The starting point here is a nanobody (VHH) posed against a BMC domain-containing protein from Pumilibacter, a member of the family that builds the shells of bacterial microcompartments. All the structures and binding outcomes below come from a structure prediction model; nothing was measured. Numbering simply runs along each chain, so it isn't a standard antibody scheme.

Target sequence: MELEEKMRIVQELVPGKQITLAHIIANPDKTFYESAGLESASSGAIGIVNASPAEFALIAGDIGVKASGVKIAHIDYHDSGTLIMTGSVSEVQSALSAILEYCGGKSDFTVCDVTKT

Starting nanobody: QVKLQQSGGGLVQPGGSLRLSCAASESLLRILKLGWYRQAPGNQRELVATIILGVITNYADSVKGRFTISRDNAKNTVYLQMNNLEPGDTAVYYCNLKRLLGIETSERYWGQGTQVTVSS

The starting binder sits with all three CDRs on the target. In CDR2, L53, V55 and I56 cover a greasy patch that includes the target's L21, I25, F32, I48 and I84. In CDR1, R30 and L32 lie nearby, and K33 hydrogen-bonds to the target's N50 and T82. CDR3 brings charge, with K98 and R108 in salt bridges to the target's D76 and D79, while G102 and I103 make backbone hydrogen bonds to H74 and I75. This is the first template, and every mutant is compared with the template of its moment.

First mutant: I103P + R108Y, both in CDR3. Bearing these swaps, the binder is predicted to bind the target far less strongly. I103 was bonding through its backbone to the target's H74 and I75, and R108 was paired with D79. With P103 and Y108 the model no longer settles on a reliable pose. Proline restricts backbone hydrogen bonding and tyrosine carries no positive charge, so either swap could be to blame. The template stays as it was.

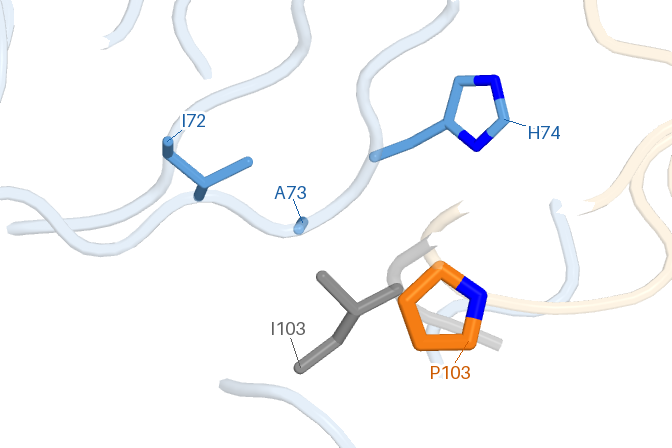
Close-up of I103P, with the old side chain in gray, the new one in orange and the target's I72, A73 and H74 in blue. In every panel, a dashed line is a polar contact in that particular model; the text counts only contacts that most of the models share.

Next, K33E in CDR1. For this mutant, the predicted strength of binding grows. K33's hydrogen bonds to the target's N50 and T82 disappear, and E33 only grazes S80. Elsewhere, the binder's L53 picks up contact with the target's F32. These contacts don't really explain the gain, but the swap is isolated, so the credit belongs to it. E33 joins the template.

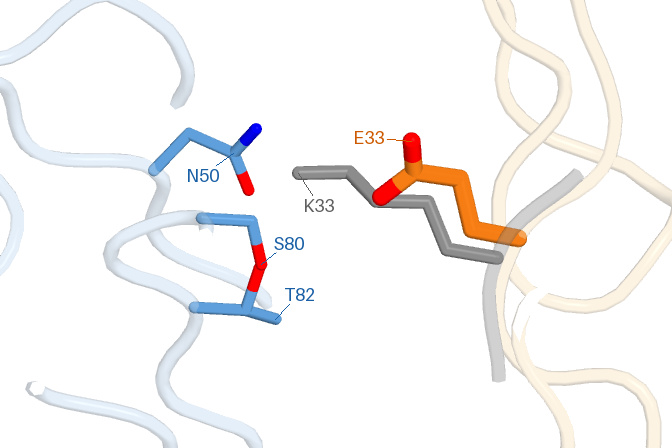
Close-up of K33E, with the target's N50, S80 and T82.

Now I52L + I103G, one swap in CDR2 and one in CDR3. In this binder, the pair is predicted to reduce binding severely. I52 touched the target's L21, I48 and N50 only lightly, while I103 rested on A73 and held its backbone bonds to H74 and I75. The model has no dependable pose for the mutant. Glycine removes a side chain and loosens the backbone, which may matter here, but the two swaps can't be separated. The template is unchanged.

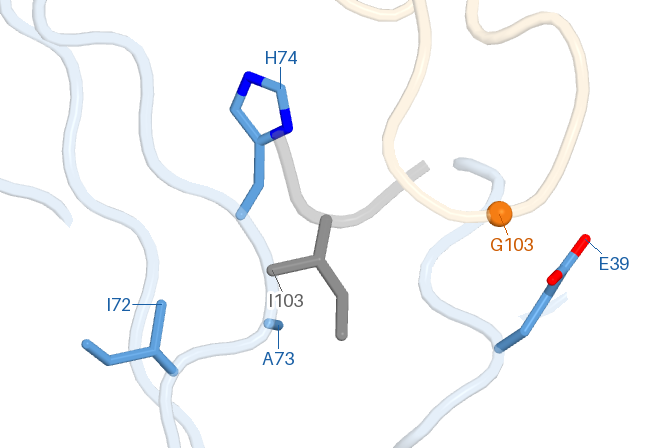
Close-up of I103G, laid onto the earlier design's pose, with the target's E39, I72, A73 and H74.

I103K + E104G changes two neighbors in CDR3. Carrying both, the binder is predicted to bind the target more strongly. On paper it loses contacts: K103 and G104 have no steady partner, where I103 had A73, H74 and I75, and E104 had I75. K98 also drops its bond to S80, L100 leaves H74, and G102 loses its backbone bond to H74. In return, E33 hydrogen-bonds to S80, though it sits near the like-charged D76, and Y37 reaches D79. The contacts don't account for the gain; one possible reason is that both swaps make the binder more positive facing an acidic stretch of the target. Both enter the template.

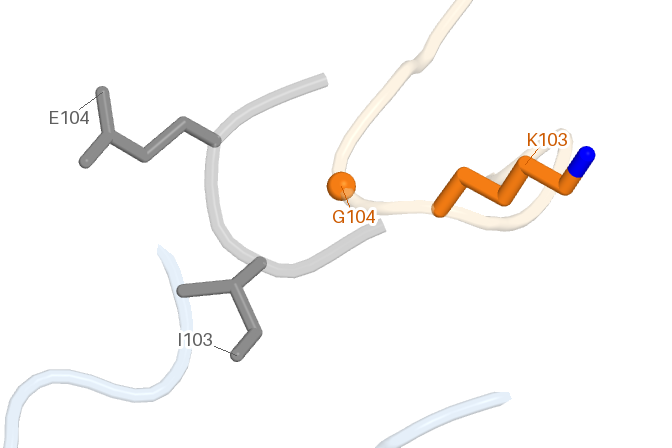
Close-up of I103K + E104G, with the old binder laid onto the new pose and no target residue close enough to be drawn.

I56V + L100T trims one side chain in CDR2 and another in CDR3. For this mutant, binding strength is expected to grow. V56 keeps the target's L21, H23 and I48 but gives up I25. T100 stays against G37 and lets go of L38, and D61 loses Q18. Fewer contacts and a better prediction don't add up to an obvious explanation, and the credit is shared. Both swaps are carried forward.

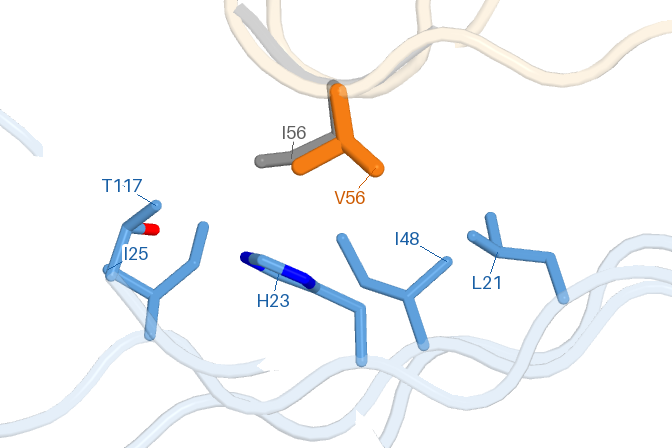
Close-up of I56V, with the target's L21, H23, I25, I48 and T117.

L32G + K98T touches CDR1 and CDR3. In this binder, the two swaps together are predicted to cut binding drastically. L32 was lying against the target's H74, and G32 merely brushes I84. K98 touched H74 and paired with D76; T98 keeps H74 but has no charge for the aspartate. E33 gains a hydrogen bond to T82, and L47 loses S80. The missing side chain and the missing positive charge are both plausible causes. The template stays put.

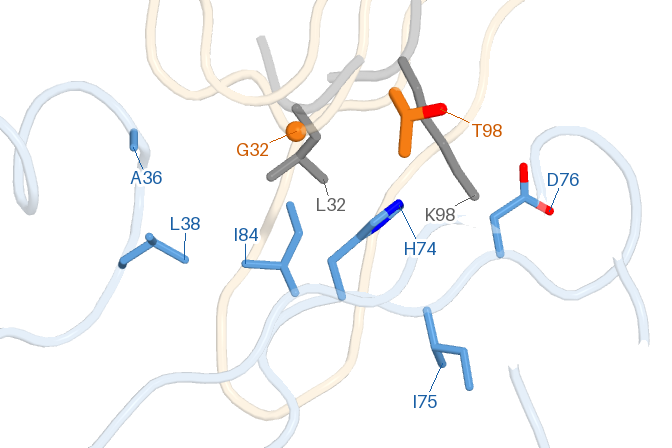
Close-up of L32G + K98T, with the target's A36, L38, H74, I75, D76 and I84.

V56L + T57D stays within CDR2. With both swaps in place, the binder is predicted to bind with essentially unchanged strength. L56 covers the same L21, H23 and I48 as V56 did, and position 57 grazes L21 before and after. D61 regains Q18, while R30 loses a hydrogen bond to the backbone of the target's E34. One aliphatic side chain replacing another probably explains the calm at 56. Neither swap is kept.

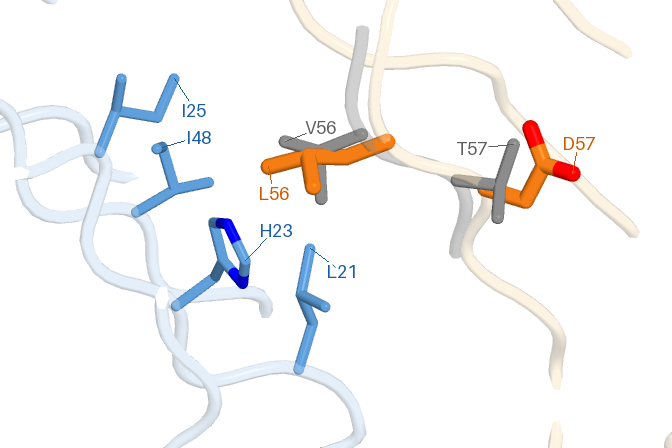
Close-up of V56L + T57D, with the target's L21, H23, I25 and I48.

R30G + G104Y + R108K comes as a trio. For this mutant, the predicted binding strength increases. G30 gives up R30's bond to the backbone of E34 and just skims S35. Y104 lies against I75, where G104 had nothing. K108 keeps the salt bridges to D76 and D79 that R108 made. Around them, E33 adds a bond to T82 and K98 shifts from H74 onto D76 and D79, while L53 leaves F32. Y104's new aromatic contact is a reasonable suspect, though the trio can't be split. All three join the template.

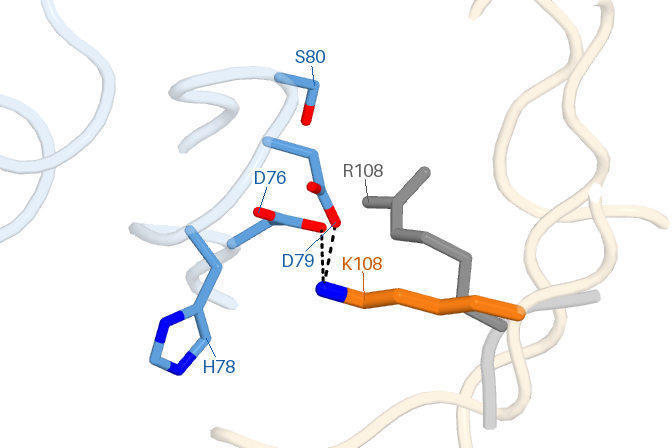
Close-up of R108K, with the target's D76, H78, D79 and S80.

G102R is a single CDR3 swap. In this binder, it is predicted to weaken binding. G102 makes a backbone hydrogen bond to the target's H74, and R102 has no lasting contact at all. Arginine's bulk probably doesn't suit a spot that glycine fills. The template keeps G102.

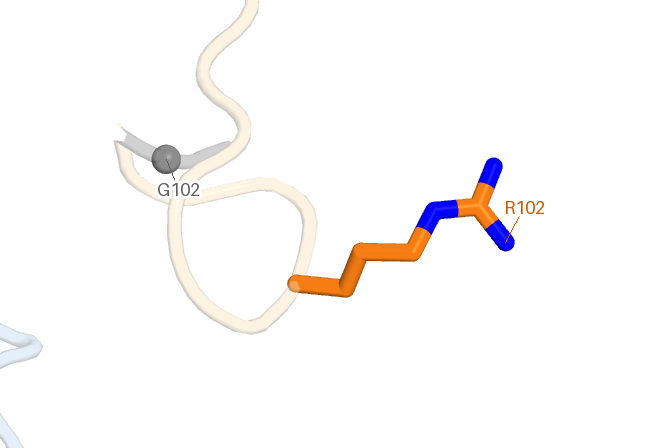
Close-up of G102R, with the old binder laid onto the new pose and no target residue close enough to be drawn.

L53M + G102L pairs CDR2 with CDR3. Bearing these swaps, the binder is predicted to bind far less strongly. M53 is hardly short of contacts: it leaves S35 but keeps A36, I48 and I84 and adds F32, L38 and I46. L102, though, lacks the backbone bond to H74 that G102 made. That loss may be the larger problem, but the pair doesn't prove it. No change to the template.

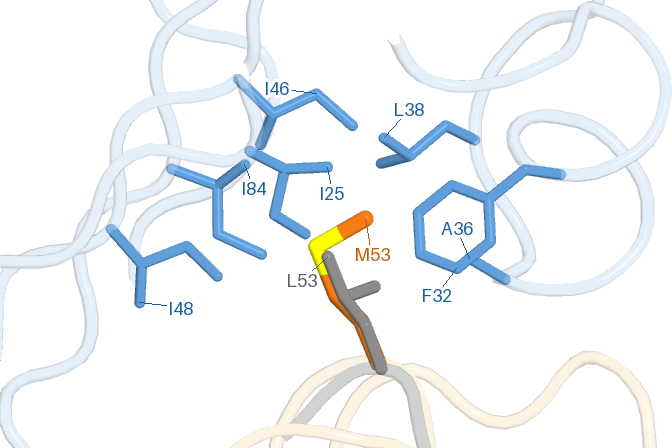
Close-up of L53M, with the target's I25, F32, A36, L38, I46, I48 and I84.

T100I is another lone CDR3 swap. For this mutant, the strength of binding is predicted to shrink. T100 rests against the target's A36; I100 moves to L38 and H74, and V55 loses F32. The extra greasy contact evidently doesn't pay for itself, perhaps because of the disturbance at V55. T100 stays.

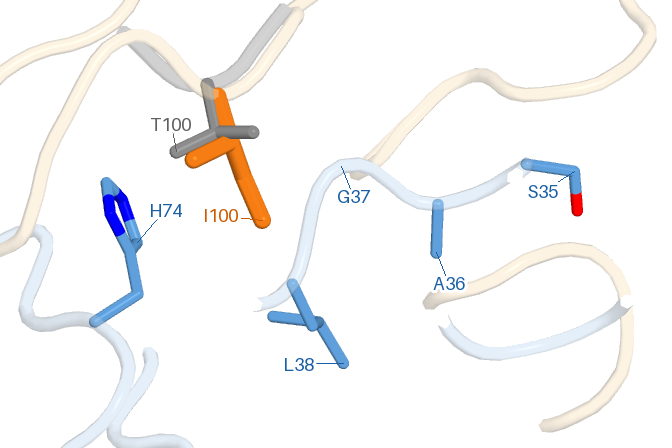
Close-up of T100I, with the target's S35, A36, G37, L38 and H74.

V55P + G102N follows. In this binder, the pair is not expected to alter binding noticeably. P55 still covers F32, and N102 still makes the backbone bond to H74. V56 also reaches I25, and K103 adds a backbone bond to H74. Keeping the original contacts at both positions probably explains the tie. The template isn't updated.

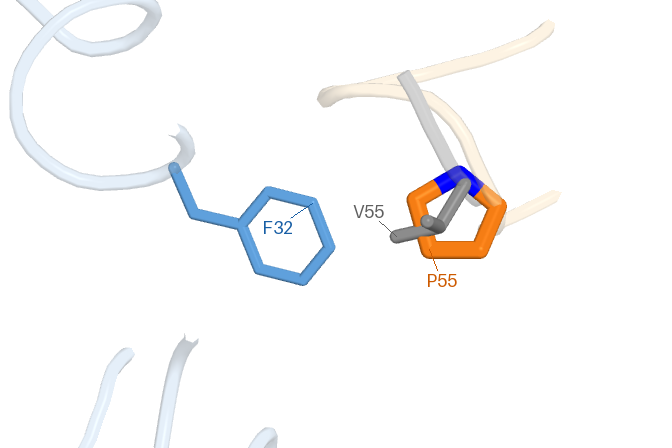
Close-up of V55P, with the target's F32.

G30P + Y59D combines CDR1 and CDR2. With these swaps, the binder is predicted to bind less strongly. P30 actually gains contact with the target's A36 and G37, where G30 only skimmed S35. D59 loses Y59's faint touch on T20. Proline's stiffness could cost more than its contacts return, but Y59D is just as open to blame. Neither is kept.

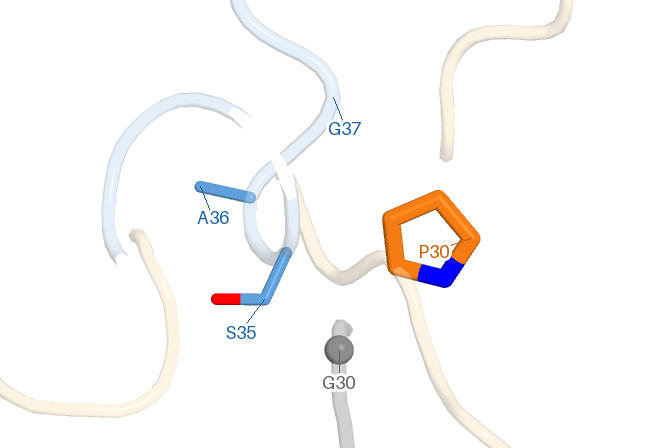
Close-up of G30P, with the target's S35, A36 and G37.

K108S stands alone in CDR3. For this mutant, the predicted strength of binding drops. K108 has salt bridges to D76 and D79, and S108 only brushes D79. L53 gains F32, evidently not enough to compensate. The simplest inference is that this spot wants a positive charge. K108 remains.

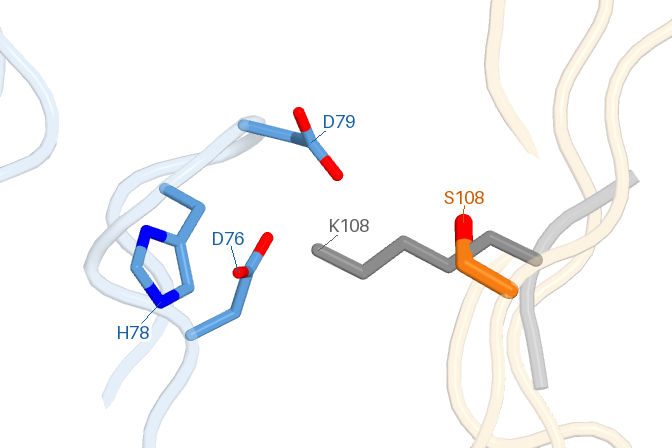
Close-up of K108S, with the target's D76, H78 and D79.

G30Y + V55I puts larger side chains in CDR1 and CDR2. In this binder, the pair is predicted to reduce binding. Y30 lands on the target's T31, I55 holds F32 as V55 did, and L53 reaches F32 too. Nothing in those contacts explains the loss. The template stands.

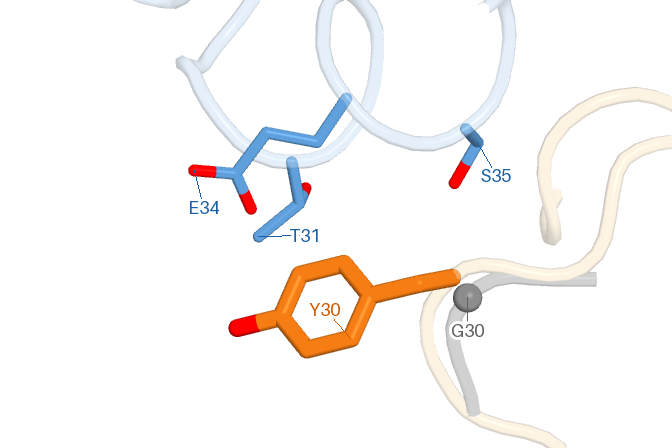
Close-up of G30Y, with the target's T31, E34 and S35.

L32F + K98R keeps the general chemistry at both positions. Even so, the binder carrying them is predicted to bind less strongly. The new phenylalanine holds H74 and adds I84. R98 hydrogen-bonds to H74 and S80 and stays on D76, but leaves D79, while K103 gains a backbone bond to H74. The contacts look richer, so they don't explain the result. Both swaps are dropped.

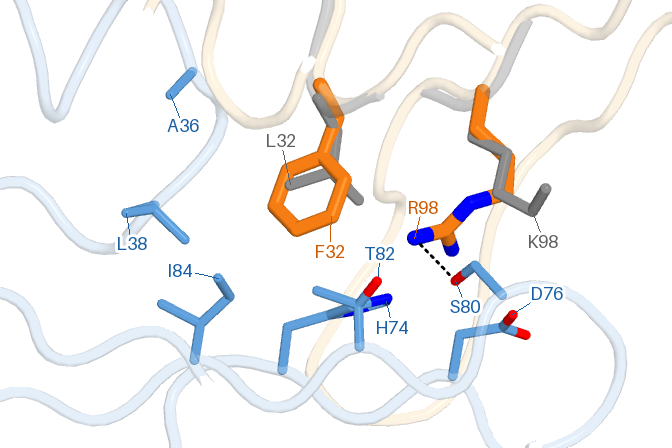
Close-up of L32F + K98R, with the target's A36, L38, H74, D76, S80, T82 and I84.

I52L + L53F + K108R is another trio. For this mutant, the strength of binding is predicted to fall sharply, and the pose shifts. L52 keeps I48 but loses T82. The binder's F53 spreads over I25, F32, A36, I46, I48 and I84, leaving S35. R108 holds D79 but not D76. L32 loses H74 and E33 loses its bonds to S80 and T82, while K98 gains S80 and T100 gains H74 and a bond to A36's backbone. Phenylalanine's extra size may push the binder out of place, though any of the three could contribute. The template is retained.

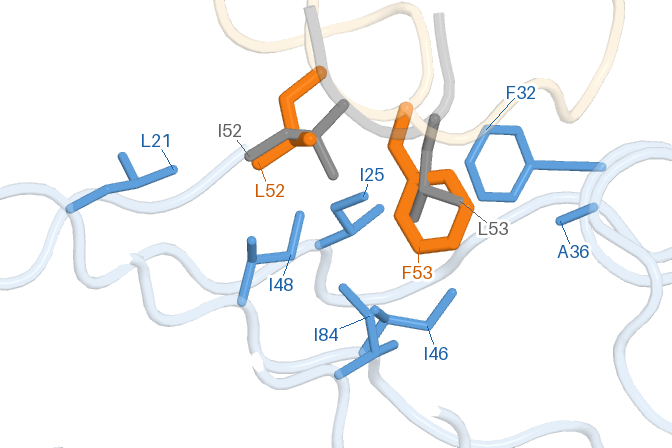
Close-up of I52L + L53F, with the target's L21, I25, F32, A36, I46, I48 and I84.

L32D + E33N changes two CDR1 neighbors. In this binder, the pair is predicted to damage binding badly. L32 lies against H74, and E33 bonds to S80 and T82; with D32 and N33 the model gives no trustworthy pose. A charged aspartate is a poor stand-in for a greasy leucine, which may be the reason, but N33 also gives up a charge. Neither swap is adopted.

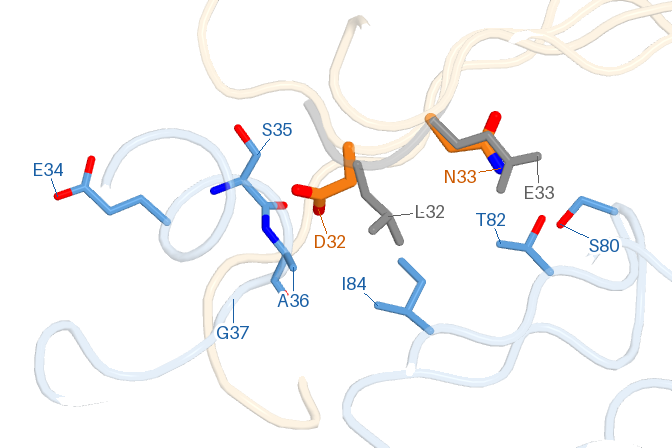
Close-up of L32D + E33N, laid onto the earlier design's pose, with the target's E34, S35, A36, G37, S80, T82 and I84.

So the overall best is the template carrying R30G + K33E + I56V + L100T + I103K + E104Y + R108K, predicted to bind far more strongly than the starting nanobody.

Final nanobody: QVKLQQSGGGLVQPGGSLRLSCAASESLLGILELGWYRQAPGNQRELVATIILGVVTNYADSVKGRFTISRDNAKNTVYLQMNNLEPGDTAVYYCNLKRTLGKYTSEKYWGQGTQVTVSS

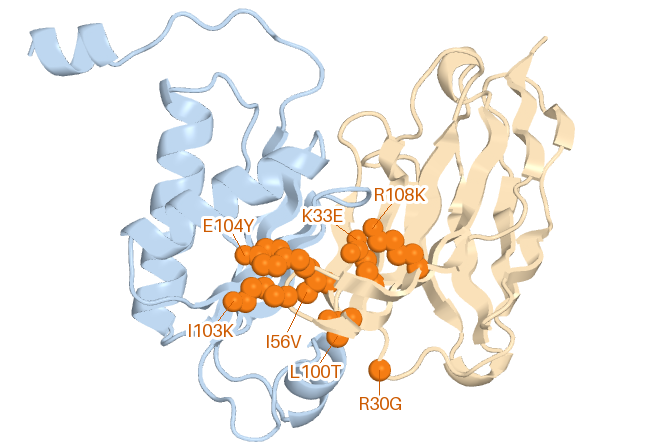
The whole final complex, with the target in pale blue, the binder in pale orange and the side chains that differ from the start as orange spheres.

What does this target want from a binder? The predictions favor a basic residue at 108, facing D76 and D79: lysine works, and serine alone weakens binding. Lysine at 98 looks worth keeping as well, although its replacements were only tried alongside changes at 32. At 33, glutamate beats lysine on its own, with hydrogen bonds to S80 and T82 in the final pose.

For the greasy patch, keep leucine at 53 and a modest aliphatic at 56, where valine and leucine look equivalent. Methionine and phenylalanine at 53 appear only in losing combinations, so treat them with caution. Leucine at 32 likewise outlasts glycine, phenylalanine and aspartate, always in pairs.

In CDR3, protect the backbone bond from 102 to H74: glycine keeps it, asparagine seems tolerated, and arginine is unfavorable. Threonine at 100 is preferred over isoleucine, a reminder that more greasy contact isn't automatically better. Lysine at 103 and tyrosine at 104 both arrived in winning combinations, so their individual shares are uncertain. Avoid proline or glycine at 103, and be wary of proline or tyrosine at 30, again with the doubt that comes from paired swaps.